The target is a DUF1850 domain-containing protein from an unclassified Ammoniphilus, and the chain used here may be only one domain of it. Its binding site is a broad face built mostly from β-strands, with a few loop residues at the edges.

Target sequence: MKRSKLGIGAILILSLLFFFPHHKTEVSFQENIIYLSDEAFSIGWIHSVEKEEWLEFYERRGNQILLTKTQFKTYGAGVPSSGKSSLTEDGYVEVEINRKMDELRLVVSPRVKSTMHLNNHDLLLYEIVEPYNEVVIKPVSLPVYQYAIYLLKREGLS

The binder is a minibinder, a small helical protein of 86 residues.

Starting binder sequence: SEFPERVRRVLEALDAGDDEKALRLFEEALKKIPPDEIDEQNISDVFFVIDDLELLQEFFRVVKKYLPEEQTEFFRTKFPPYLANV

Co-folded model of the target and the binder:
Amino acid sequence: MKRSKLGIGAILILSLLFFFPHHKTEVSFQENIIYLSDEAFSIGWIHSVEKEEWLEFYERRGNQILLTKTQFKTYGAGVPSSGKSSLTEDGYVEVEINRKMDELRLVVSPRVKSTMHLNNHDLLLYEIVEPYNEVVIKPVSLPVYQYAIYLLKREGLS
Amino acid sequence: SEFPERVRRVLEALDAGDDEKALRLFEEALKKIPPDEIDEQNISDVFFVIDDLELLQEFFRVVKKYLPEEQTEFFRTKFPPYLANV
Repeated sequence: MKRSKLGIGAILILSLLFFFPHHKTEVSFQENIIYLSDEAFSIGWIHSVEKEEWLEFYERRGNQILLTKTQFKTYGAGVPSSGKSSLTEDGYVEVEINRKMDELRLVVSPRVKSTMHLNNHDLLLYEIVEPYNEVVIKPVSLPVYQYAIYLLKREGLS
Repeated sequence: SEFPERVRRVLEALDAGDDEKALRLFEEALKKIPPDEIDEQNISDVFFVIDDLELLQEFFRVVKKYLPEEQTEFFRTKFPPYLANV
């Protein structure tokens, strides 16, 4: 009797958790969607393999994303004397930006090898997105069951 | 907005090495499309493709011609080695 009432309560709680919304970073392009748990990421561009990457650093902040800073290597042009720029240990100029936006829209170019850097791996946008097509990156809130369905489909697609 | 499609054509011209066509298409896009319909990230997408300092400065001069000063100051902050003195 107590075991069946406790079992019913556990099933109800687990069911409610399936509908509980949680936050992901959505990357969409053409007819594809990728959900990422990463709260922070960067976008990089290179013109050639001998050139250093230009980086933009982003953080998910509720239903917005924040462009926190950029990093780049100077090519002989002067560095502005603004109070928001500094030099990294690697010799990159870092500029603090702190600009909020609802979403990031990128037109992907193979020439600059548009890349999204994540905690454990890179998402090579220039390899998965057809040239000059748009990638949209935004925070989303989705129920656990929708993320579970996504994971099952991803296993079938890989 | 039709700005992303115009940016696509500019990027195609830059990829083909036709800098004159790319600059002309870029100016036409900024001239025809109201500033409030222009996504600043799409302008950055163009700037990232340009690895020639003089050409980048020409593109920025076009931006300065058609966009409000607030938007142009954003690009100086984002691209200071190349645009600080333009």

The site mixes several kinds of surface. Aromatic side chains (target Trp45, Trp54, Tyr58, Phe72 and Tyr132) lie near aliphatic ones (target Leu104, Leu106, Val107 and Val112). Around them are the positive target residues Arg99, Arg105 and Arg111 and the negative target residues Glu56, Glu103 and Glu134. The starting binder meets this face with helix 1, helix 3, the end of helix 5 and the C-terminal loop. Structures and binding effects alike are computed here, not measured, so experiments may tell a different story. Each round changes one or two binder residues in the best design so far, called the reference.

The first round pairs D51E, in the loop after helix 3, with K78M, in helix 5. Predicted affinity stays about level, and the reference is kept. In the reference, binder Asp51 lies against target His47, while binder Lys78 forms a salt bridge with target Glu56. Glu51 makes only slight contact with target Arg111, and Met78 gives up the salt bridge to rest on target Thr70. Binder Gln41 and Thr77 also gain contacts, with target Trp45 and Val95. These new nonpolar contacts may offset the lost charge pair.

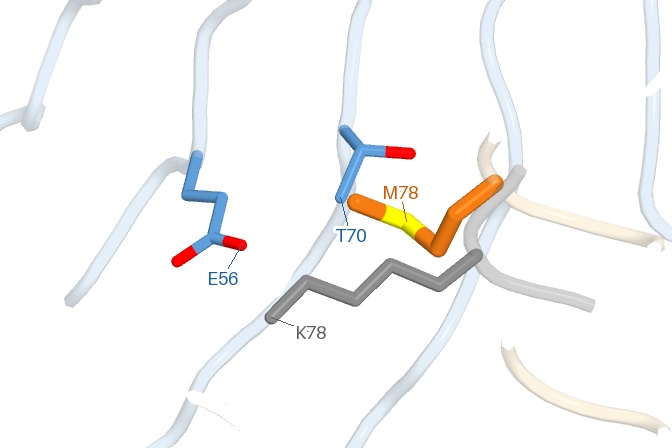
K78M beside target Glu56 and Thr70, with the old side chain in gray, the new one in orange and the target's residues in blue. Throughout, dashed lines are the polar contacts of just the one model drawn; the discussion ignores those that don't recur across predictions.

The next round makes a single edit in helix 1, L14I. Computed binding hardly moves, so the reference is again unchanged. Leu14 touches the target through its backbone, which hydrogen-bonds to target Arg111. In the model with Ile14 that bond is absent and only a light contact with Arg111 remains, while binder Val49 now rests on the same arginine. Leu and Ile are both nonpolar and alike in size, which probably explains why so little changes.

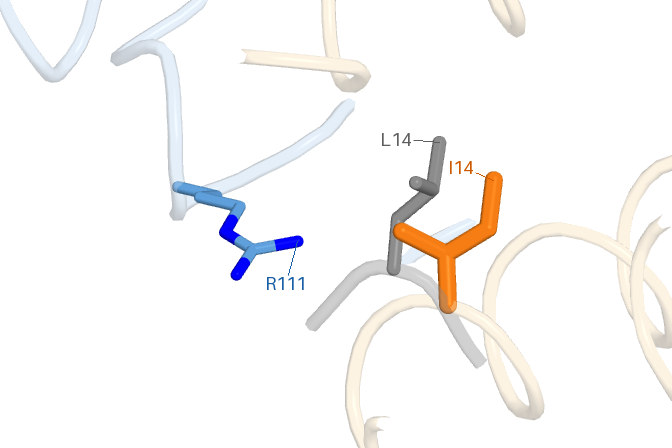
L14I beside target Arg111.

V49H, near the end of helix 3, is tried alone. The modelled interaction gets stronger, and the edit is carried into the reference. Val49 touches only target Val112. His49 keeps that contact, adds target Ser109 and Arg111, and forms a hydrogen bond with Ser109. A likely reason is that histidine is larger than valine and has a polar ring, so it can reach and bond to a serine that valine can only touch.

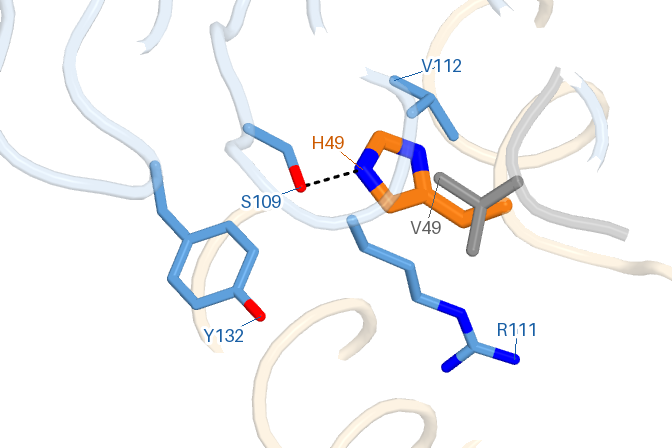
V49H beside target Ser109, Arg111, Val112 and Tyr132.

Two distant positions change together in the following round: E40R in helix 3 and Y82L in the C-terminal loop. The pair is disfavored by the calculation, and the reference stands. Glu40 forms a salt bridge with target Arg99, whereas Arg40 has no steady partner on the target. Tyr82 lies against target Trp54 and Tyr75, and Leu82 keeps only Trp54. Binder Asp51 gains a salt bridge with target Arg111, but this does not make up the difference. A positive side chain cannot pair with Arg99 as glutamate does, which probably contributes, though the share of each edit is unknown.

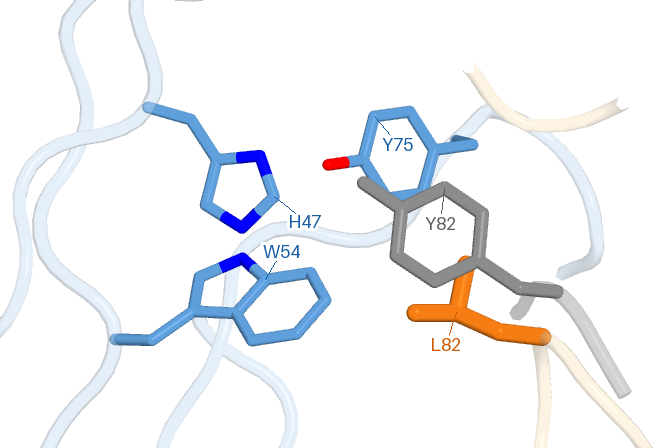
Y82L beside target His47, Trp54 and Tyr75.

I38S and N42L, one turn apart in helix 3, are made together. Predicted affinity increases, and both edits join the reference. Ile38 has no steady contact with the target. Ser38 hydrogen-bonds through its side chain to the backbone of target Glu103, and its backbone bonds to that of target Arg105. Asn42 touches the target only lightly, while Leu42 rests on target Arg105 and Leu106. Nearby, binder Gln41 and Asp45 gain hydrogen bonds to target Tyr58 and Trp45, and binder Phe74 meets target Ile97. Leucine probably suits a nonpolar neighbor such as Leu106 better than asparagine does, but this round cannot divide the gain between the two edits.

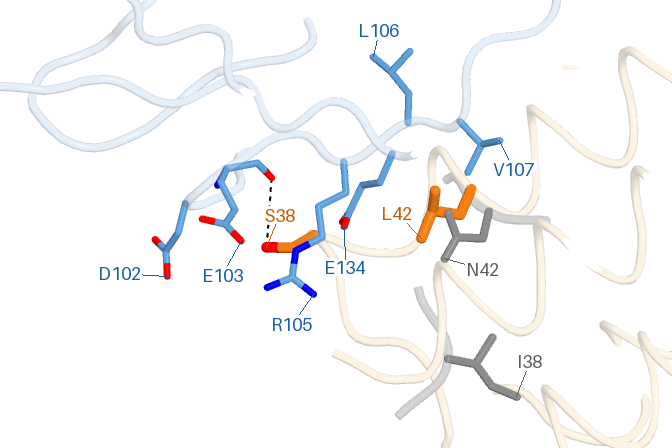
N42L and I38S beside target Asp102, Glu103, Arg105, Leu106, Val107 and Glu134.

Prolines are exchanged at two sites in the next round, with P4A in helix 1 and E37P at the start of helix 3. Computed binding goes up, and the reference takes on both edits. The direct contacts look much the same as before: residue 4 still lies against target Glu134, and residue 37 still lies against target Met101. The one new feature is a hydrogen bond from the backbone of binder Ser1 to Glu134. The contacts therefore explain the gain only in part, and they do not show which edit matters more.

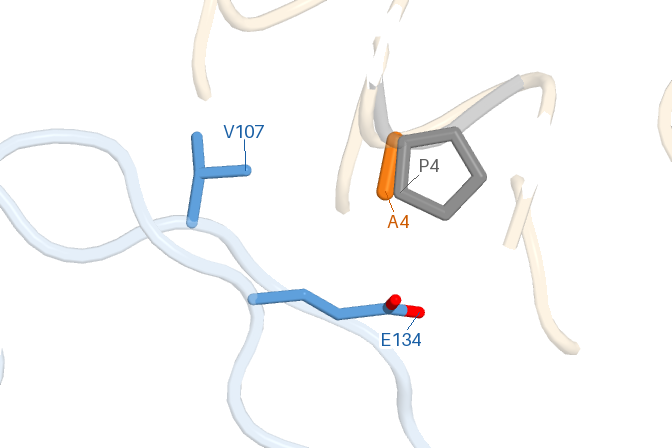
P4A beside target Val107 and Glu134.

D52S changes a loop residue just beyond helix 3. The calculation sees no real difference, and the reference is retained. Neither Asp52 nor Ser52 has a steady contact with the target. An exposed position this far from the partner can probably lose its charge at little cost.

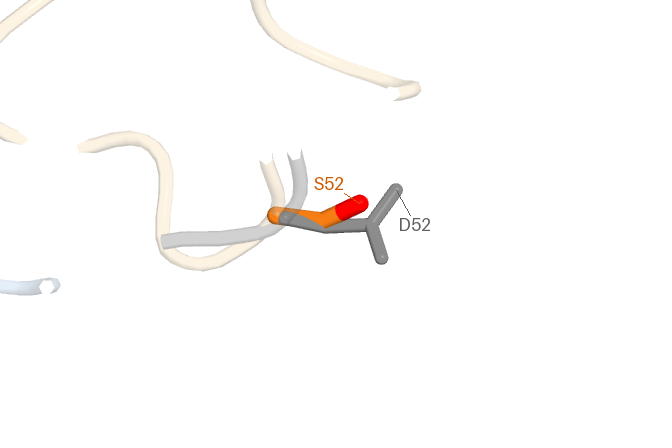
D52S, with no target residue close enough to be drawn.

L11V in helix 1 is now combined with E40L in helix 3. The modelled interaction gets much weaker, so neither edit is kept. Leu11 reaches both target Val107 and Tyr132, while the shorter Val11 keeps only Tyr132. At position 40, leucine loses the salt bridge with target Arg99 and hardly meets that residue at all. Binder Glu70 loses its own salt bridge with Arg99 as well. A neutral side chain cannot pair with an arginine, which may be part of the cause, but the two edits are not separated.

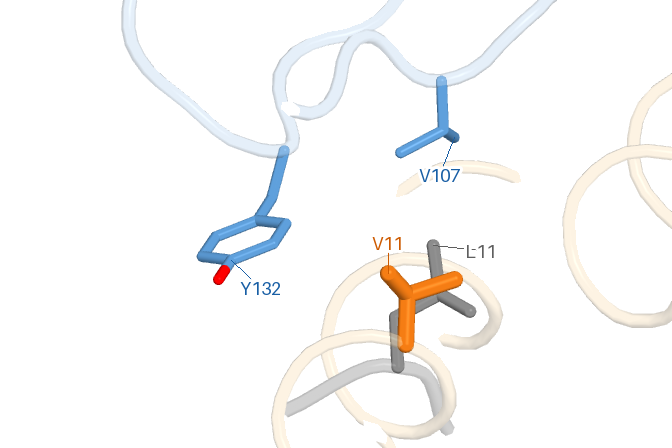
L11V beside target Val107 and Tyr132.

Position 42 is revisited with L42N, alongside V62I in helix 4. Predicted affinity decreases sharply, and the reference does not change. Asn42 touches target Arg105, Leu106, Val107 and Glu134 only lightly, where Leu42 sits firmly against the first two. Binder Asp39 ends up near Glu134, which has the same charge, and binder Glu70 loses its salt bridge with target Arg99. Residue 62 has no steady target contact before or after. The loss of nonpolar contact at position 42 is the likelier cause, though this pairing alone does not prove it.

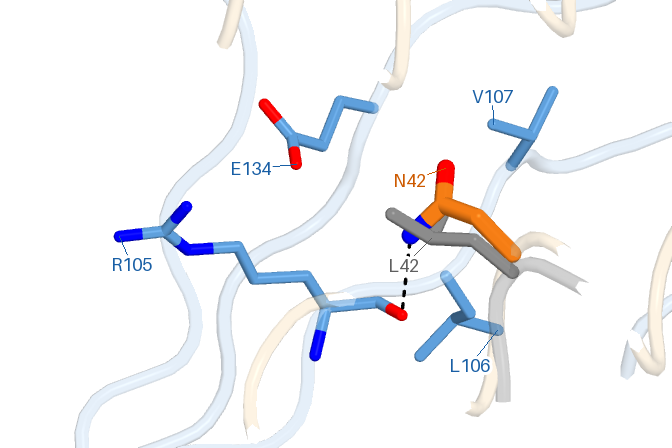
L42N beside target Arg105, Leu106, Val107 and Glu134.

The same position is tested alone with L42K. It is strongly disfavored by the calculation, and Leu42 remains in the reference. The result is instructive because Lys42 does find partners: it forms a salt bridge with target Glu134 and also touches target Val107. It gives up the contacts with target Arg105 and Leu106, however, and its neighborhood suffers. Binder Asp39 loses its salt bridge with Arg105 and sits near Glu134 instead, binder Val7 leaves Val107, and the backbone bond from binder Ser1 disappears. A positive side chain probably sits poorly beside Arg105, so one new charge pair does not pay for the rest.

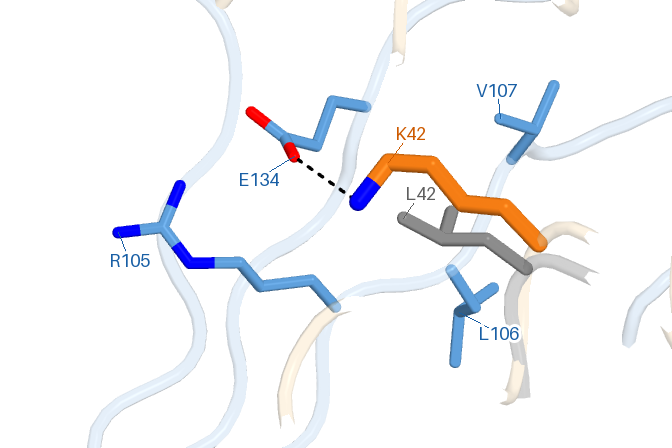
L42K beside target Arg105, Leu106, Val107 and Glu134.

In helix 5, E70W is made on its own. Computed binding is practically the same, and the reference keeps Glu70. Glu70 forms a salt bridge with target Arg99, while Trp70 lies against the same arginine without a charge pair. A large aromatic ring can rest well against an arginine side chain, which may be why the exchange comes out even.

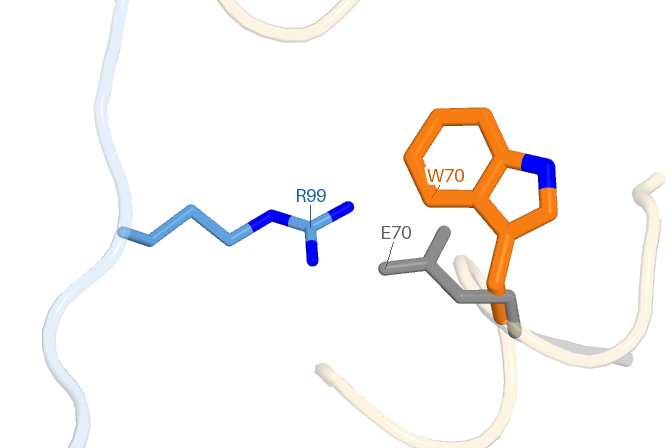
E70W beside target Arg99.

D45K and F48W alter neighboring contact residues in helix 3. The predicted interaction becomes far weaker, and both edits are dropped. In the reference, Asp45 hydrogen-bonds to target Trp45 and to the backbone of target Val107, and it lies against Leu106 and Val107. Phe48 rests on target Trp45 and Trp54. With the edits, the model no longer settles on a reliable placement, so the new contacts cannot be read. Replacing a negative side chain with a longer, positive one is a plausible disturbance, but F48W may be equally to blame.

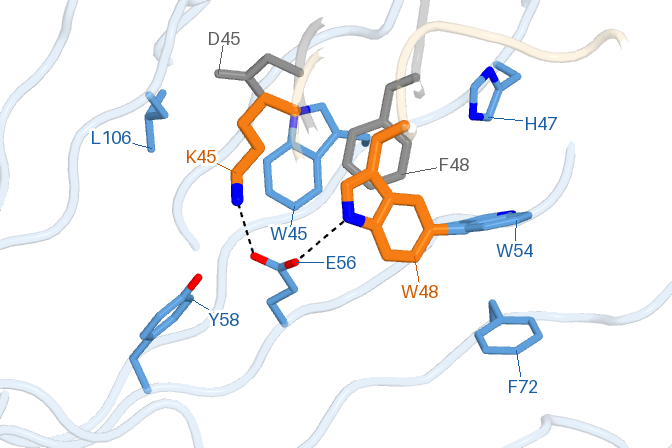
F48W and D45K beside target Trp45, His47, Trp54, Glu56, Tyr58, Phe72 and Leu106.

D15E in helix 1 is paired with H49V, which restores the starting residue at position 49. Predicted affinity is nearly unaffected, and the reference retains Asp15 and His49. Glu15 keeps every contact of Asp15: a salt bridge with target Arg111, and a hydrogen bond to target Tyr132 along with close contact. Val49 loses the bond to target Ser109 and the side-chain contacts around it, keeping only a backbone hydrogen bond to Arg111. Binder Asp45 also loses its bond to target Trp45. The contacts do not explain why these losses cost so little. Either Glu15 compensates or His49 matters less in this later design.

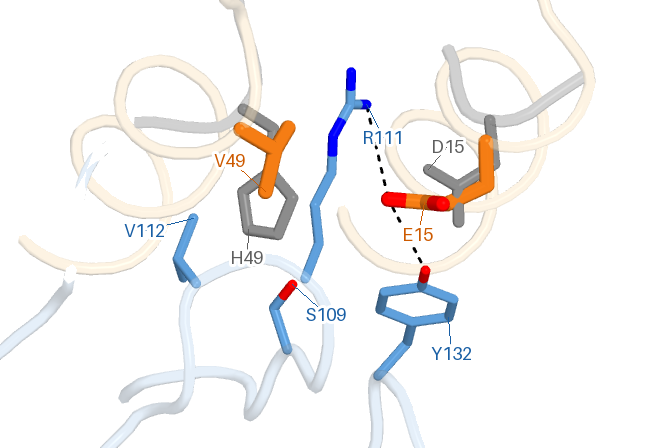
H49V and D15E beside target Ser109, Arg111, Val112 and Tyr132.

L11R in helix 1 is joined by F74I in helix 5. Computed binding drops steeply, and the reference is left alone. Leu11 lies against target Val107 and Tyr132, and Phe74 against target Leu67, Ile97 and Arg99. The edited design has no dependable predicted placement, so its contacts say nothing. A charged side chain is probably a poor match for the nonpolar surface of Val107, but the effect of F74I cannot be separated.

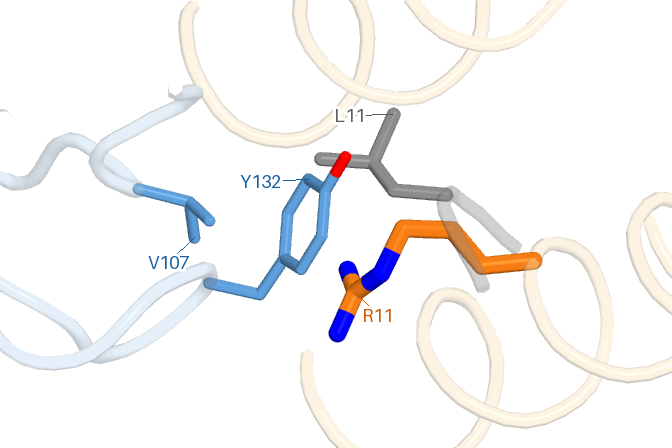
L11R beside target Val107 and Tyr132.

S1P, at the N-terminus, is combined with P81W in the C-terminal loop. The calculation rates the pair about equal to the reference, which stays as it is. Ser1 hydrogen-bonds to target Glu134 through both backbone and side chain, and Pro1 makes only faint contact there. Trp81 extends the contact that Pro81 has with target Phe72 to Thr74, Ala77 and Pro80. The wider aromatic surface may balance the lost polar bonds.

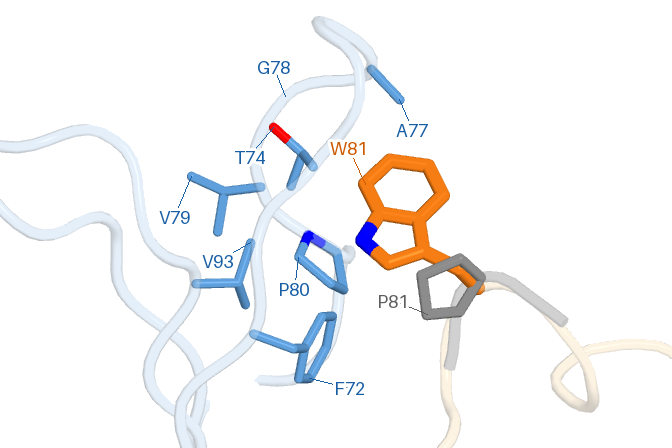
P81W beside target Phe72, Thr74, Ala77, Gly78, Val79, Pro80 and Val93.

The best design overall is the reference as it now stands, the starting binder with P4A, E37P, I38S, N42L and V49H. Its predicted binding is far stronger than that of the starting design.

Final binder sequence: SEFAERVRRVLEALDAGDDEKALRLFEEALKKIPPDPSDEQLISDVFFHIDDLELLQEFFRVVKKYLPEEQTEFFRTKFPPYLANV

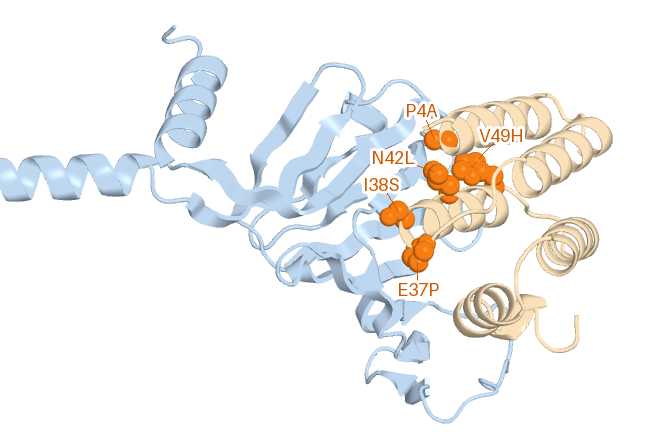
The whole final complex, with the target in pale blue, the binder in pale orange and the side chains that differ from the start as orange spheres.

Taken together, the predictions favor a binder that carries this interface mainly on helix 3, supported by helix 1 and helix 5. Position 42 gives the clearest lesson: it needs a nonpolar side chain such as leucine against target Arg105 and Leu106. Lysine fails there by itself, and asparagine fails alongside another edit. Position 40 appears to need a negative side chain for target Arg99, since both arginine and leucine do worse, each in a pair. Position 11 seems to call for leucine against target Val107 and Tyr132, with the same caution about paired edits. Asp45, Phe48 and Phe74 are best left in place, although their separate contributions are unresolved. Serine at position 38 offers hydrogen bonds near target Glu103 and Arg105, but its gain arrives together with Leu42. Histidine at position 49 helps when first introduced, yet valine is tolerated later beside Glu15, so it is a preference and not a requirement. Positions 14, 52 and 70 accept the single changes tried. What the predictions advise against is placing positive charge beside the target's arginines, or giving up nonpolar contact with Leu106 and its neighbors for one new polar bond.